The target is the bacterial transcriptional regulator MraZ.

Target sequence: MLMSGSENNAPVYYNSLYRHGVDDKRRLQIPAKWRSASEEAFTVILWPNGARRDAYLLVLPPEPMQALIAKLKSMPYSDPTADSLRRLLGKKSDQVSVDKSGRICLPEMITKAAGIEKEAVLVGSWDRFEIWNPERYEQASVVDDALAAEAFKLI

Starting nanobody, numbered sequentially along the chain: QVQLQESGGGLVQAGGSLRLSCAASGRTDGINIIGWFRQAPGTEREFVAAIDAGDGSTYYADSVKGRFTISIDKAKNTVYLQMNSLKPEDTAVYYCAARVVSGLGYASYYWGQGTQVTVSS

Modelled complex:
């Protein structure tokens, strides 16, 4: 057994904030620290944020995606709200893989809905990351920044 | 989705008072923080006050502490900002904002359309 194989399967922690350009084929550079040699596909989900034109892209590696799937399965099928949620998340998501150059190709329809054009903000959130329109991210971060002192009291 | 509707803005003389309301509707049970921000022309949007929808803890910017009071009526899903001892520098558009967190920890941020507060000398 090779020790490098075990090291290559170590958990990836998604931290830091990056600003990268998005090219005309919707390719976006993924930071090297966020890539694993055993990297499987990411699930990209259009996540609601304010009015429908203020959404962002939630990007889940396999493990958090399994948690979301388990949550969806746990809700009663007969609950019409839960049933609508399963369909909405299914149609507002796609899988992407990192190419040889370290980029992902963002899915067209949900990327447009997230307002991502020439530039994106990538925000790590430990077990997942998010891709934002820069202006939308700035508005969202105002809320988090204002509460930072109180938020740190939780840990 | 959550919709936020502000009301209660207007023109008031320095030293006066106003009470702003923010009515939240839609899927409100995930709101964990709701509060007020303001923006004067040519400035960045700044924090004013917020309340934790779960435990009622309140947070204030230093510039308004002692003059403004935030409160929540959970039955009406409405947050209030009582603004006393108003100063011309309090003149701004006041926005209600809410953070909604899903059961798996994914956040969404909602903003109202804003209400104008003008404090004249």
């Amino acid at each position: 057994m090779l020790m490098s194989g075990s090291e290559n399967n170590a958990p990836v922690y998604y931290n830091s904030l990056y600003r990268h350009g998005v090219d005309d084929k919707r390719r976006l550079q993924i930071p090297a620290k966020w890539r694993s040699a055993s990297e499987e596909a990411f699930t990209v989900i259009l996540w609601p944020n304010g009015a429908r034109r203020d959404a962002y892209l939630l990007v889940l590696p396999p493990e958090p995606m399994q948690a979301l799937i388990a949550k969806l399965k746990s809700m009663p099928y007969s609950d019409p709200t839960a049933d609508s949620l399963r369909r909405l998340l299914g149609k507002k998501s796609d899988q992407v893989s990192v190419d040889k150059s370290g980029r992902i190709c963002l899915p067209e329809m949900i990327t447009k809905a997230a307002g991502i054009e020439k530039e994106a903000v990538l925000v790590g959130s430990w077990d997942r990351f998010e891709i934002w329109n820069p202006e939308r991210y700035e508005q969202a971060s105002v809320v988090d920044d204002a509460l930072a002192a109180e938020a740190f009291k939780l840990i | 989705q959550v919709q936020l509707q502000e009301s209660g803005g207007g023109l008031v003389q320095a030293g006066g008072s106003l009470r702003l309301s923010c009515a939240a509707s839609g899927r409100t049970d995930g709101i964990n923080i709701i509060g007020w921000f303001r923006q004067a022309p040519g400035t960045e949007r700044e924090f004013v006050a917020a309340i934790d929808a779960g435990d009622g803890s309140t947070y204030y910017a230093d510039s308004v502490k002692g003059r403004f009071t935030i409160s929540i009526d959970k039955a009406k899903n409405t947050v209030y900002l009582q603004m006393n001892s108003l100063k011309p520098e309090d003149t701004a558009v006041y926005y209600c904002a809410a953070r909604v967190v899903s059961g798996l920890g994914y956040a969404s941020y909602y903003w109202g359309q804003g209400t104008q507060v003008t404090v004249s000398s």

All structures and binding effects here are computed, and only experiments could confirm them.

## Design 1

In the binder's CDR3 loop, Arg99 forms a salt bridge with target Asp144. What does mutating arginine 99 to lysine do?

Prediction: The effect is large and positive, and this design becomes the baseline. Lys99 makes the same salt bridge, so the contacts do not explain the gain.

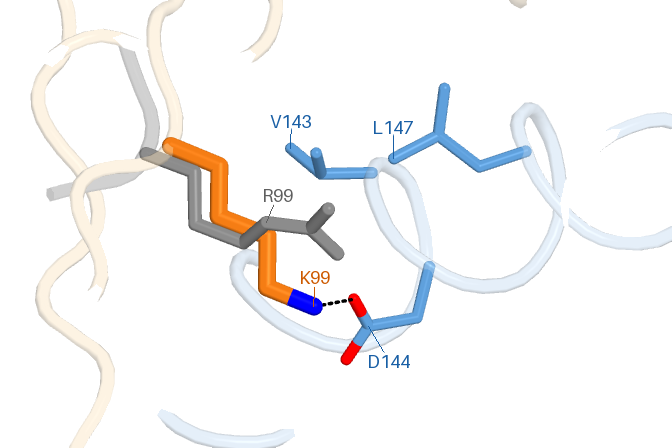
Arginine 99 to lysine near Val143, Asp144 and Leu147, with the old side chain gray, the new one orange and target residues blue. These views use one predicted model apiece and draw its polar contacts as dashes; some don't hold up in repeat predictions, and the text doesn't count them.

## Design 2

Binder Tyr59, in CDR2, rests against target Glu150, while Ser102, in CDR3, grazes target Trp47. What comes of changing tyrosine 59 to arginine and serine 102 to asparagine?

Prediction: The design ranks higher, and both mutations join the baseline. Arg59 only brushes target Ala146 and Leu147, and Asn102 still grazes Trp47. Elsewhere, contacts come and go, with new backbone hydrogen bonds from binder Leu104 to target Arg128 and binder Trp111 to target Arg53. Neither mutation can be credited alone.

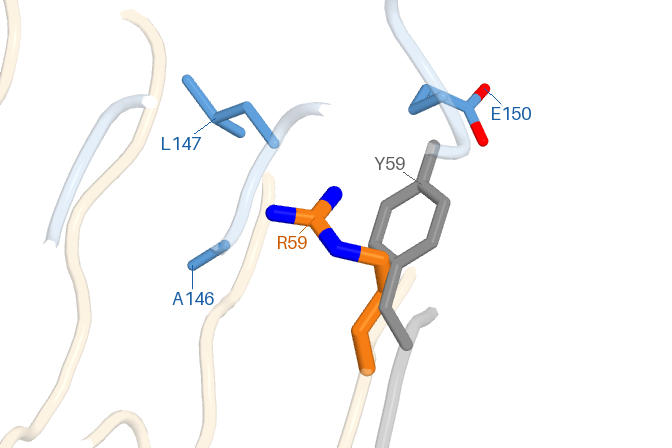
Tyrosine 59 to arginine, with target Ala146, Leu147 and Glu150.

## Design 3

Binder Ile33, in CDR1, touches target Leu147, and Gly103, in CDR3, has no lasting contact. How do isoleucine 33 to phenylalanine and glycine 103 to glutamate fare together?

Prediction: The pair is helpful and is carried forward. Phe33 spans Val143 and Leu147 on a target helix, and Glu103 forms a salt bridge with target Lys71. Wider hydrophobic coverage and the charge pairing may both contribute.

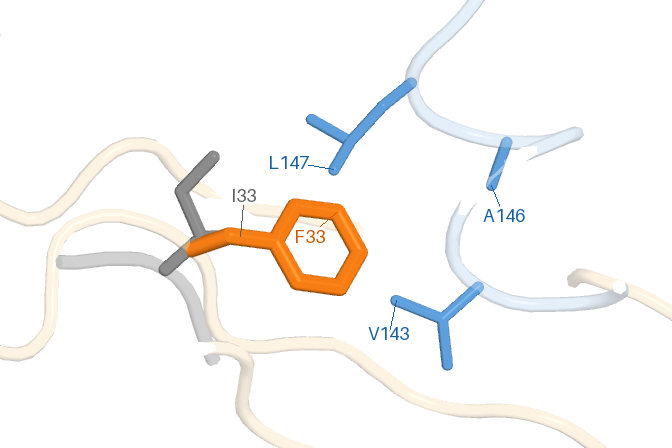
Isoleucine 33 to phenylalanine, with target Val143, Ala146 and Leu147.

## Design 4

In the current baseline, binder Arg59 hydrogen-bonds to the backbone of target Ala146. What if we mutate arginine 59 to phenylalanine?

Prediction: The effect is negative, so Arg59 stays. Phe59 lies against target Glu150 but cannot donate the hydrogen bond, and a nonpolar ring probably suits this acidic neighbor less well.

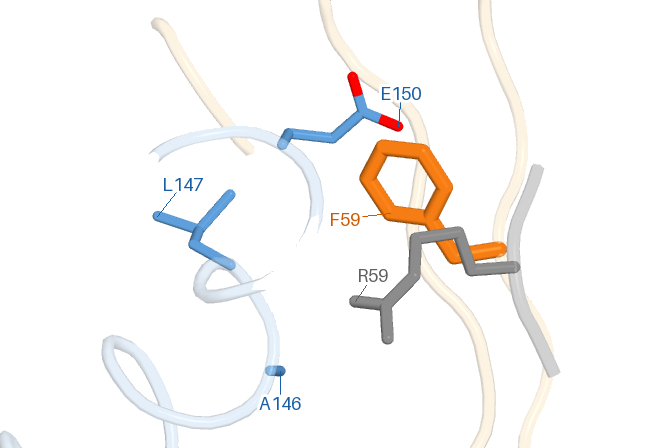
Arginine 59 to phenylalanine, with target Ala146, Leu147 and Glu150.

## Design 5

Binder Lys99 touches target Val143 and pairs with Asp144. Binder Tyr109, in CDR3, nestles against target Trp132, Ala140, Val143 and Asp144, hydrogen-bonding to the last. What follows from lysine 99 to arginine plus tyrosine 109 to isoleucine?

Prediction: The design ranks far lower and is dropped. It has no reliable modelled complex. Losing the broad ring and reversing a helpful mutation could each be responsible.

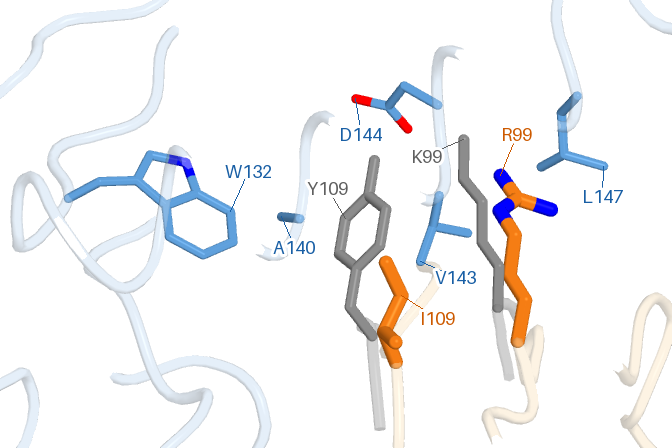
Tyrosine 109 to isoleucine and lysine 99 to arginine, with target Trp132, Ala140, Val143, Asp144 and Leu147.

## Design 6

Binder Phe33 covers target Val143 and Leu147. How does phenylalanine 33 to tryptophan compare?

Prediction: The mutation is very harmful, and Phe33 remains. Trp33 keeps both contacts and even hydrogen-bonds to target Asp144, while binder Gln1 loses its hydrogen bond to target Asn49. These changes hardly explain so large a drop, though the bigger ring may fit awkwardly.

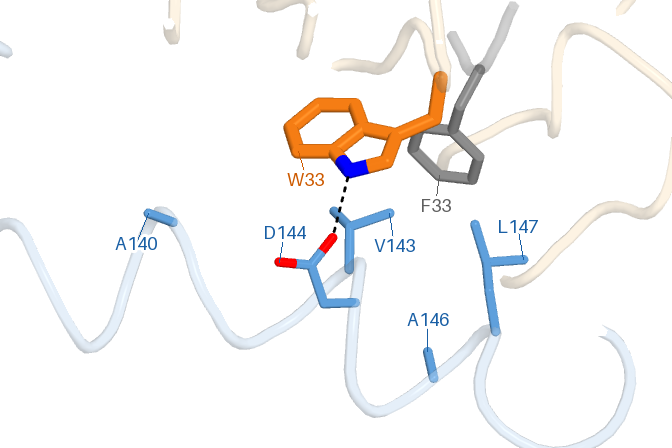
Phenylalanine 33 to tryptophan, with target Val143, Asp144 and Leu147.

## Design 7

Binder Tyr106, in CDR3, sits against target Trp47, Leu58 and Arg128, and Tyr109 hydrogen-bonds to target Asp144. What happens when both hydroxyls go, with tyrosine 106 to phenylalanine and tyrosine 109 to phenylalanine?

Prediction: Binding is expected to weaken, so both tyrosines stay. The rings keep their packing, with Phe106 also reaching target Leu60 and Leu68, and Phe109 making backbone hydrogen bonds to target Asn49 and Gly50. However, the hydrogen bond to Asp144 disappears, as does one from binder Ala107 to Trp47. Those losses may outweigh the gains.

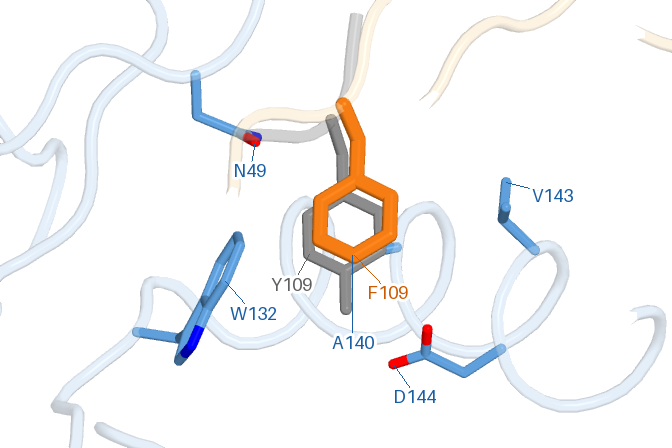
Tyrosine 109 to phenylalanine, with target Asn49, Trp132 and Asp144.

## Design 8

Binder Phe33 and Lys99 both touch target Val143, and also reach Leu147 and Asp144, respectively. What is the effect of phenylalanine 33 to valine with lysine 99 to arginine?

Prediction: It is strongly negative, leaving the baseline unchanged. The binder cannot be placed with confidence. Valine may cover too little of the helix, but the arginine could also be to blame.

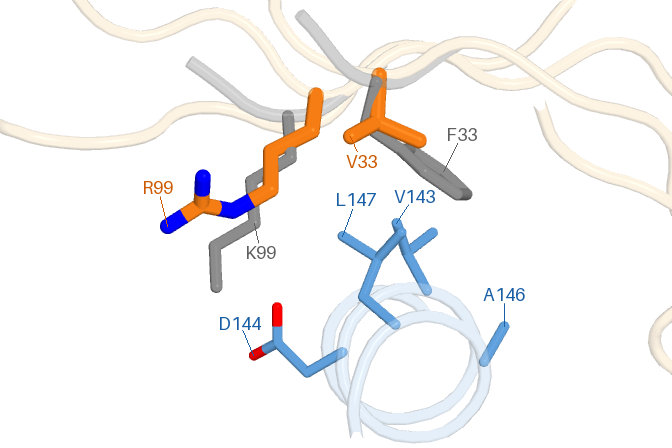
Lysine 99 to arginine and phenylalanine 33 to valine, with target Val143, Asp144 and Leu147.

## Design 9

Binder Phe33 lies on target Val143 and Leu147, and the backbone of Ala107, in CDR3, hydrogen-bonds to target Trp47 and Tyr56. Where do phenylalanine 33 to tyrosine and alanine 107 to isoleucine leave the design?

Prediction: It ranks much lower, and neither mutation is kept. No dependable binding arrangement emerges. The added hydroxyl may suit the hydrophobic patch poorly, or branched isoleucine may crowd the loop.

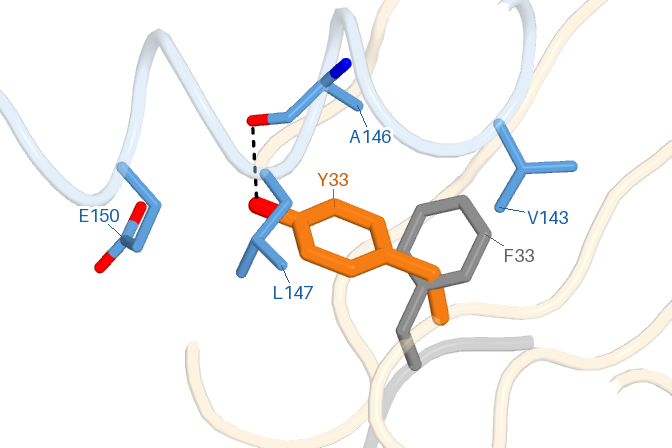
Phenylalanine 33 to tyrosine, with target Val143, Ala146, Leu147 and Glu150.

## Design 10

The ring of binder Tyr106 meets target Trp47, Leu58 and Arg128. What does tyrosine 106 to proline do?

Prediction: This mutation is harmful and is set aside. Pro106 still touches Trp47 and Leu58 but misses Arg128, and neighboring binder Ala107 loses its hydrogen bond to Trp47. Proline probably fills less of the site and constrains the backbone.

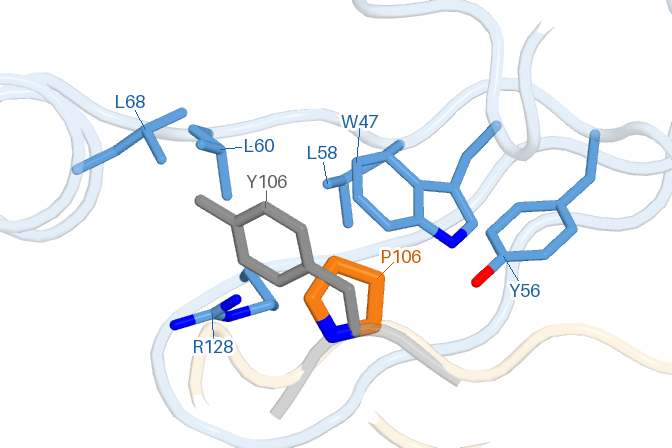
Tyrosine 106 to proline, with target Trp47, Leu58 and Arg128.

## Design 11

Binder Phe33 spans target Val143 and Leu147, while Ala107 holds target Trp47 and Tyr56 through its backbone. How does phenylalanine 33 to valine work alongside alanine 107 to arginine?

Prediction: The effect is large and negative, so the baseline stands. Arg107 keeps the backbone bonds and adds a hydrogen bond to target Ser125 and a salt bridge to Glu130. Val33 reaches only Leu147. Losing Val143 may be costly, though the arginine could carry its own penalty.

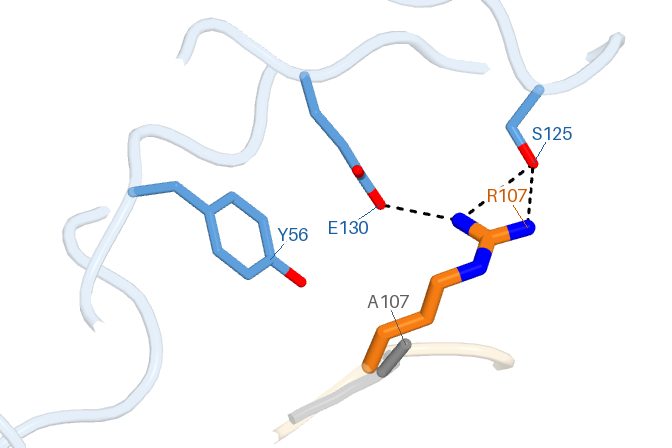
Alanine 107 to arginine, with target Tyr56, Ser125 and Glu130.

## Design 12

Binder Tyr106 touches both the nonpolar Trp47 and Leu58 and the positively charged Arg128 of the target. What about tyrosine 106 to aspartate?

Prediction: Binding is expected to weaken sharply, and Tyr106 is retained. The modelled complex is too uncertain to show contacts. Placing a charge against nonpolar residues probably costs more than any attraction to Arg128 returns.

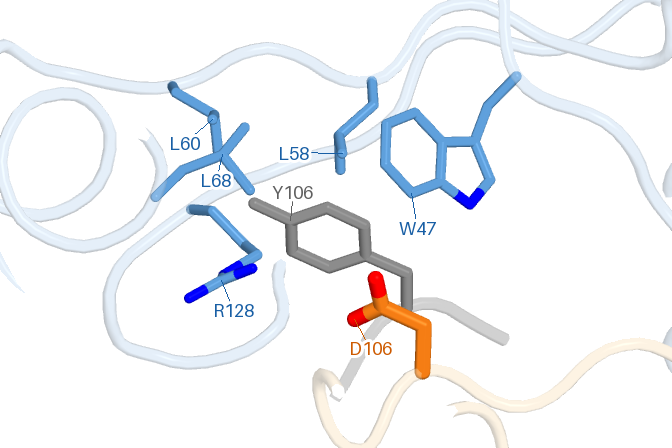
Tyrosine 106 to aspartate, with target Trp47, Leu58 and Arg128.

## Design 13

Binder Phe33 touches target Val143 and Leu147, and Tyr109 meets Trp132, Ala140, Val143 and Asp144. What results from phenylalanine 33 to tyrosine with tyrosine 109 to isoleucine?

Prediction: The pair is very harmful and is discarded. Its placement on the target is unresolved. Both mutations may disturb packing around Val143, but neither is tested alone.

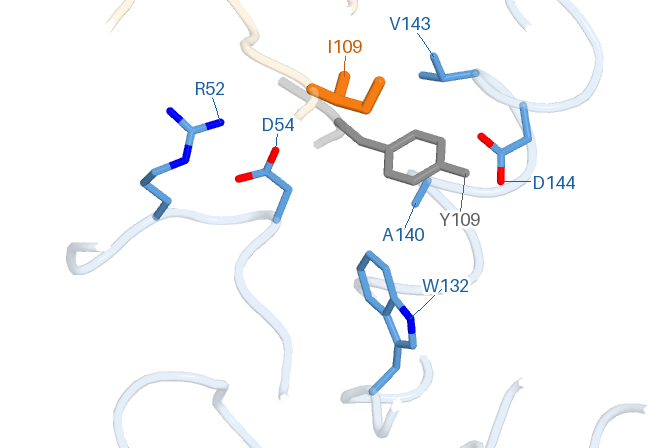
Tyrosine 109 to isoleucine, with target Trp132, Ala140, Val143 and Asp144.

## Design 14

Binder Tyr109 packs between target Trp132 and the helix bearing Asp144, its hydrogen-bond partner. How does tyrosine 109 to aspartate fare?

Prediction: The design ranks far below the baseline, which keeps Tyr109. No trustworthy complex is obtained. Aspartate lacks the ring's packing surface and would probably be repelled by Asp144.

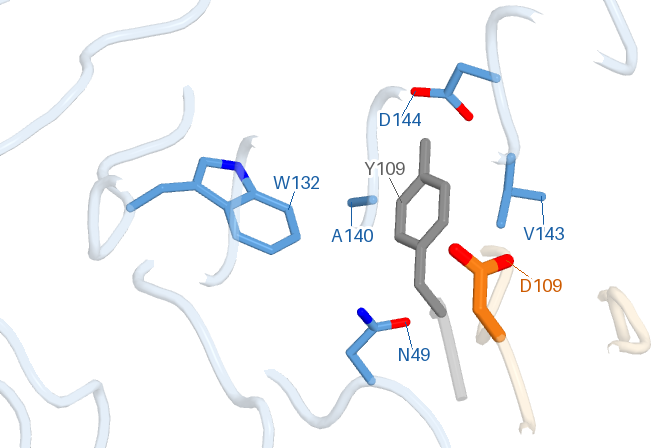
Tyrosine 109 to aspartate, with target Trp132, Ala140, Val143 and Asp144.

## Design 15

Binder Arg59 bonds to the backbone of target Ala146, and Lys99 contacts Val143 and Asp144. What if both starting residues return, through arginine 59 to tyrosine and lysine 99 to arginine?

Prediction: The effect is strongly negative, and the reversals are rejected. The binder's position becomes uncertain. This fits the earlier preference for lysine at 99 and for arginine over a ring at 59, without separating the two.

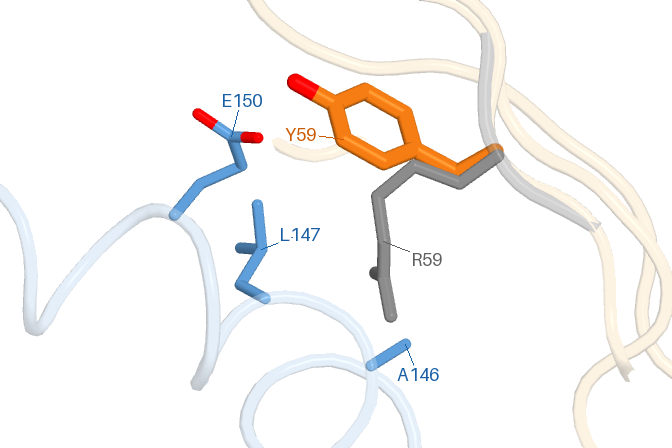
Arginine 59 to tyrosine, with the variant laid onto the earlier design's pose beside target Ala146, Leu147 and Glu150.

## Design 16

The backbone of binder Gly105, in CDR3, hydrogen-bonds to target Arg128, while Tyr109 sits against Trp132 and the Asp144 helix. What do glycine 105 to glutamine and tyrosine 109 to histidine do?

Prediction: They are expected to weaken binding greatly and are not adopted. There is no convincing complex to inspect. The loop may need glycine's flexibility, or histidine may be too small and polar to replace tyrosine.

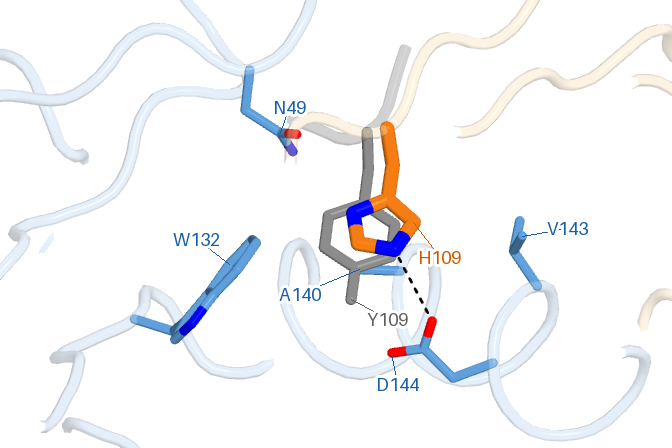
Tyrosine 109 to histidine, with target Trp132, Ala140, Val143 and Asp144.

## Design 17

Binder Lys99 lies along target Val143 and forms a salt bridge with Asp144. How does lysine 99 to leucine compare?

Prediction: It ranks lower, so Lys99 stays. Leu99 keeps the Val143 contact but loses the salt bridge, the likely cost. Charge alone seems insufficient, however, since arginine makes that bridge in the starting design and still ranks far below lysine.

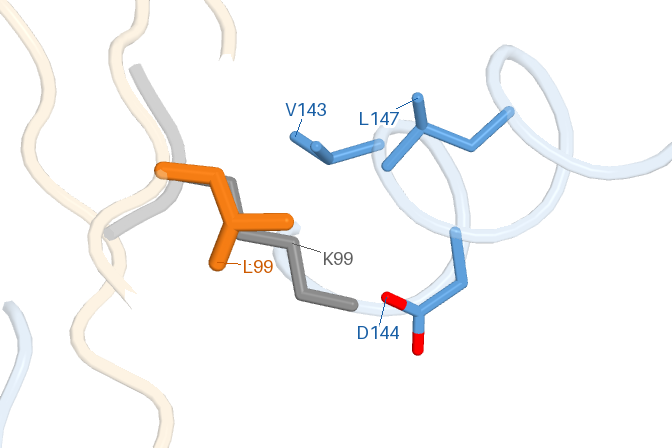
Lysine 99 to leucine, with target Val143, Asp144 and Leu147.

## Design 18

Binder Phe33 rests on target Val143 and Leu147, near the acidic Glu150. What does phenylalanine 33 to arginine bring?

Prediction: The mutation is very harmful and is left out. Arg33 touches Leu147 and Glu150 but leaves Val143 and forms no salt bridge. A flexible, charged side chain probably covers this hydrophobic patch poorly.

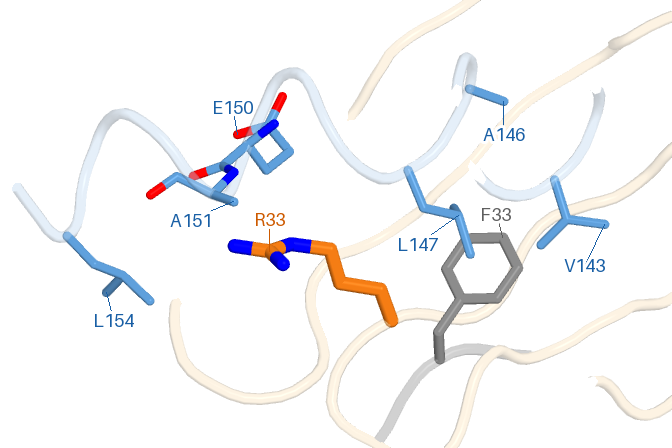
Phenylalanine 33 to arginine, with target Val143, Leu147 and Glu150.

## What the predictions favor

Design 3 is the best overall, ranking far above the start with a confidently modelled interface. It carries Phe33, Arg59, Lys99, Asn102 and Glu103.

Final sequence: QVQLQESGGGLVQAGGSLRLSCAASGRTDGINFIGWFRQAPGTEREFVAAIDAGDGSTRYADSVKGRFTISIDKAKNTVYLQMNSLKPEDTAVYYCAAKVVNELGYASYYWGQGTQVTVSS

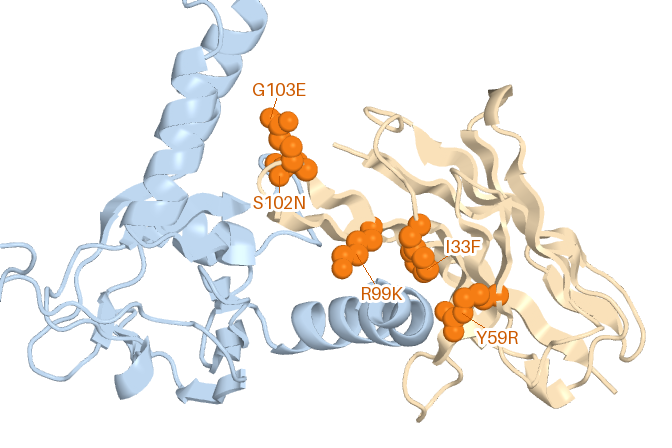
The final complex, with the target pale blue, the binder pale orange and side chains that differ from the start as orange spheres.

Along the target helix bearing Val143, Asp144, Ala146 and Leu147, the predictions favor close hydrophobic coverage with well-placed polar partners. On the binder, that means phenylalanine at 33, supported by framework Phe37 and Phe47, with lysine at 99 and tyrosine at 109 engaging Asp144. Arginine at 59 reaches the helix backbone.

In the rest of the binder's CDR3, they favor tyrosine at 106 against target Trp47, Leu58 and Arg128, and retaining Leu104, Gly105 and Ala107 with their backbone hydrogen bonds. Glutamate at 103 complements target Lys71, though its benefit is never isolated.

The predictions argue against tryptophan or arginine at binder position 33, arginine or leucine at 99, phenylalanine at 59, proline at 106, and aspartate at 106 or 109. Extra polar contacts, like those of Trp33 and Arg107, do not ensure stronger predicted binding.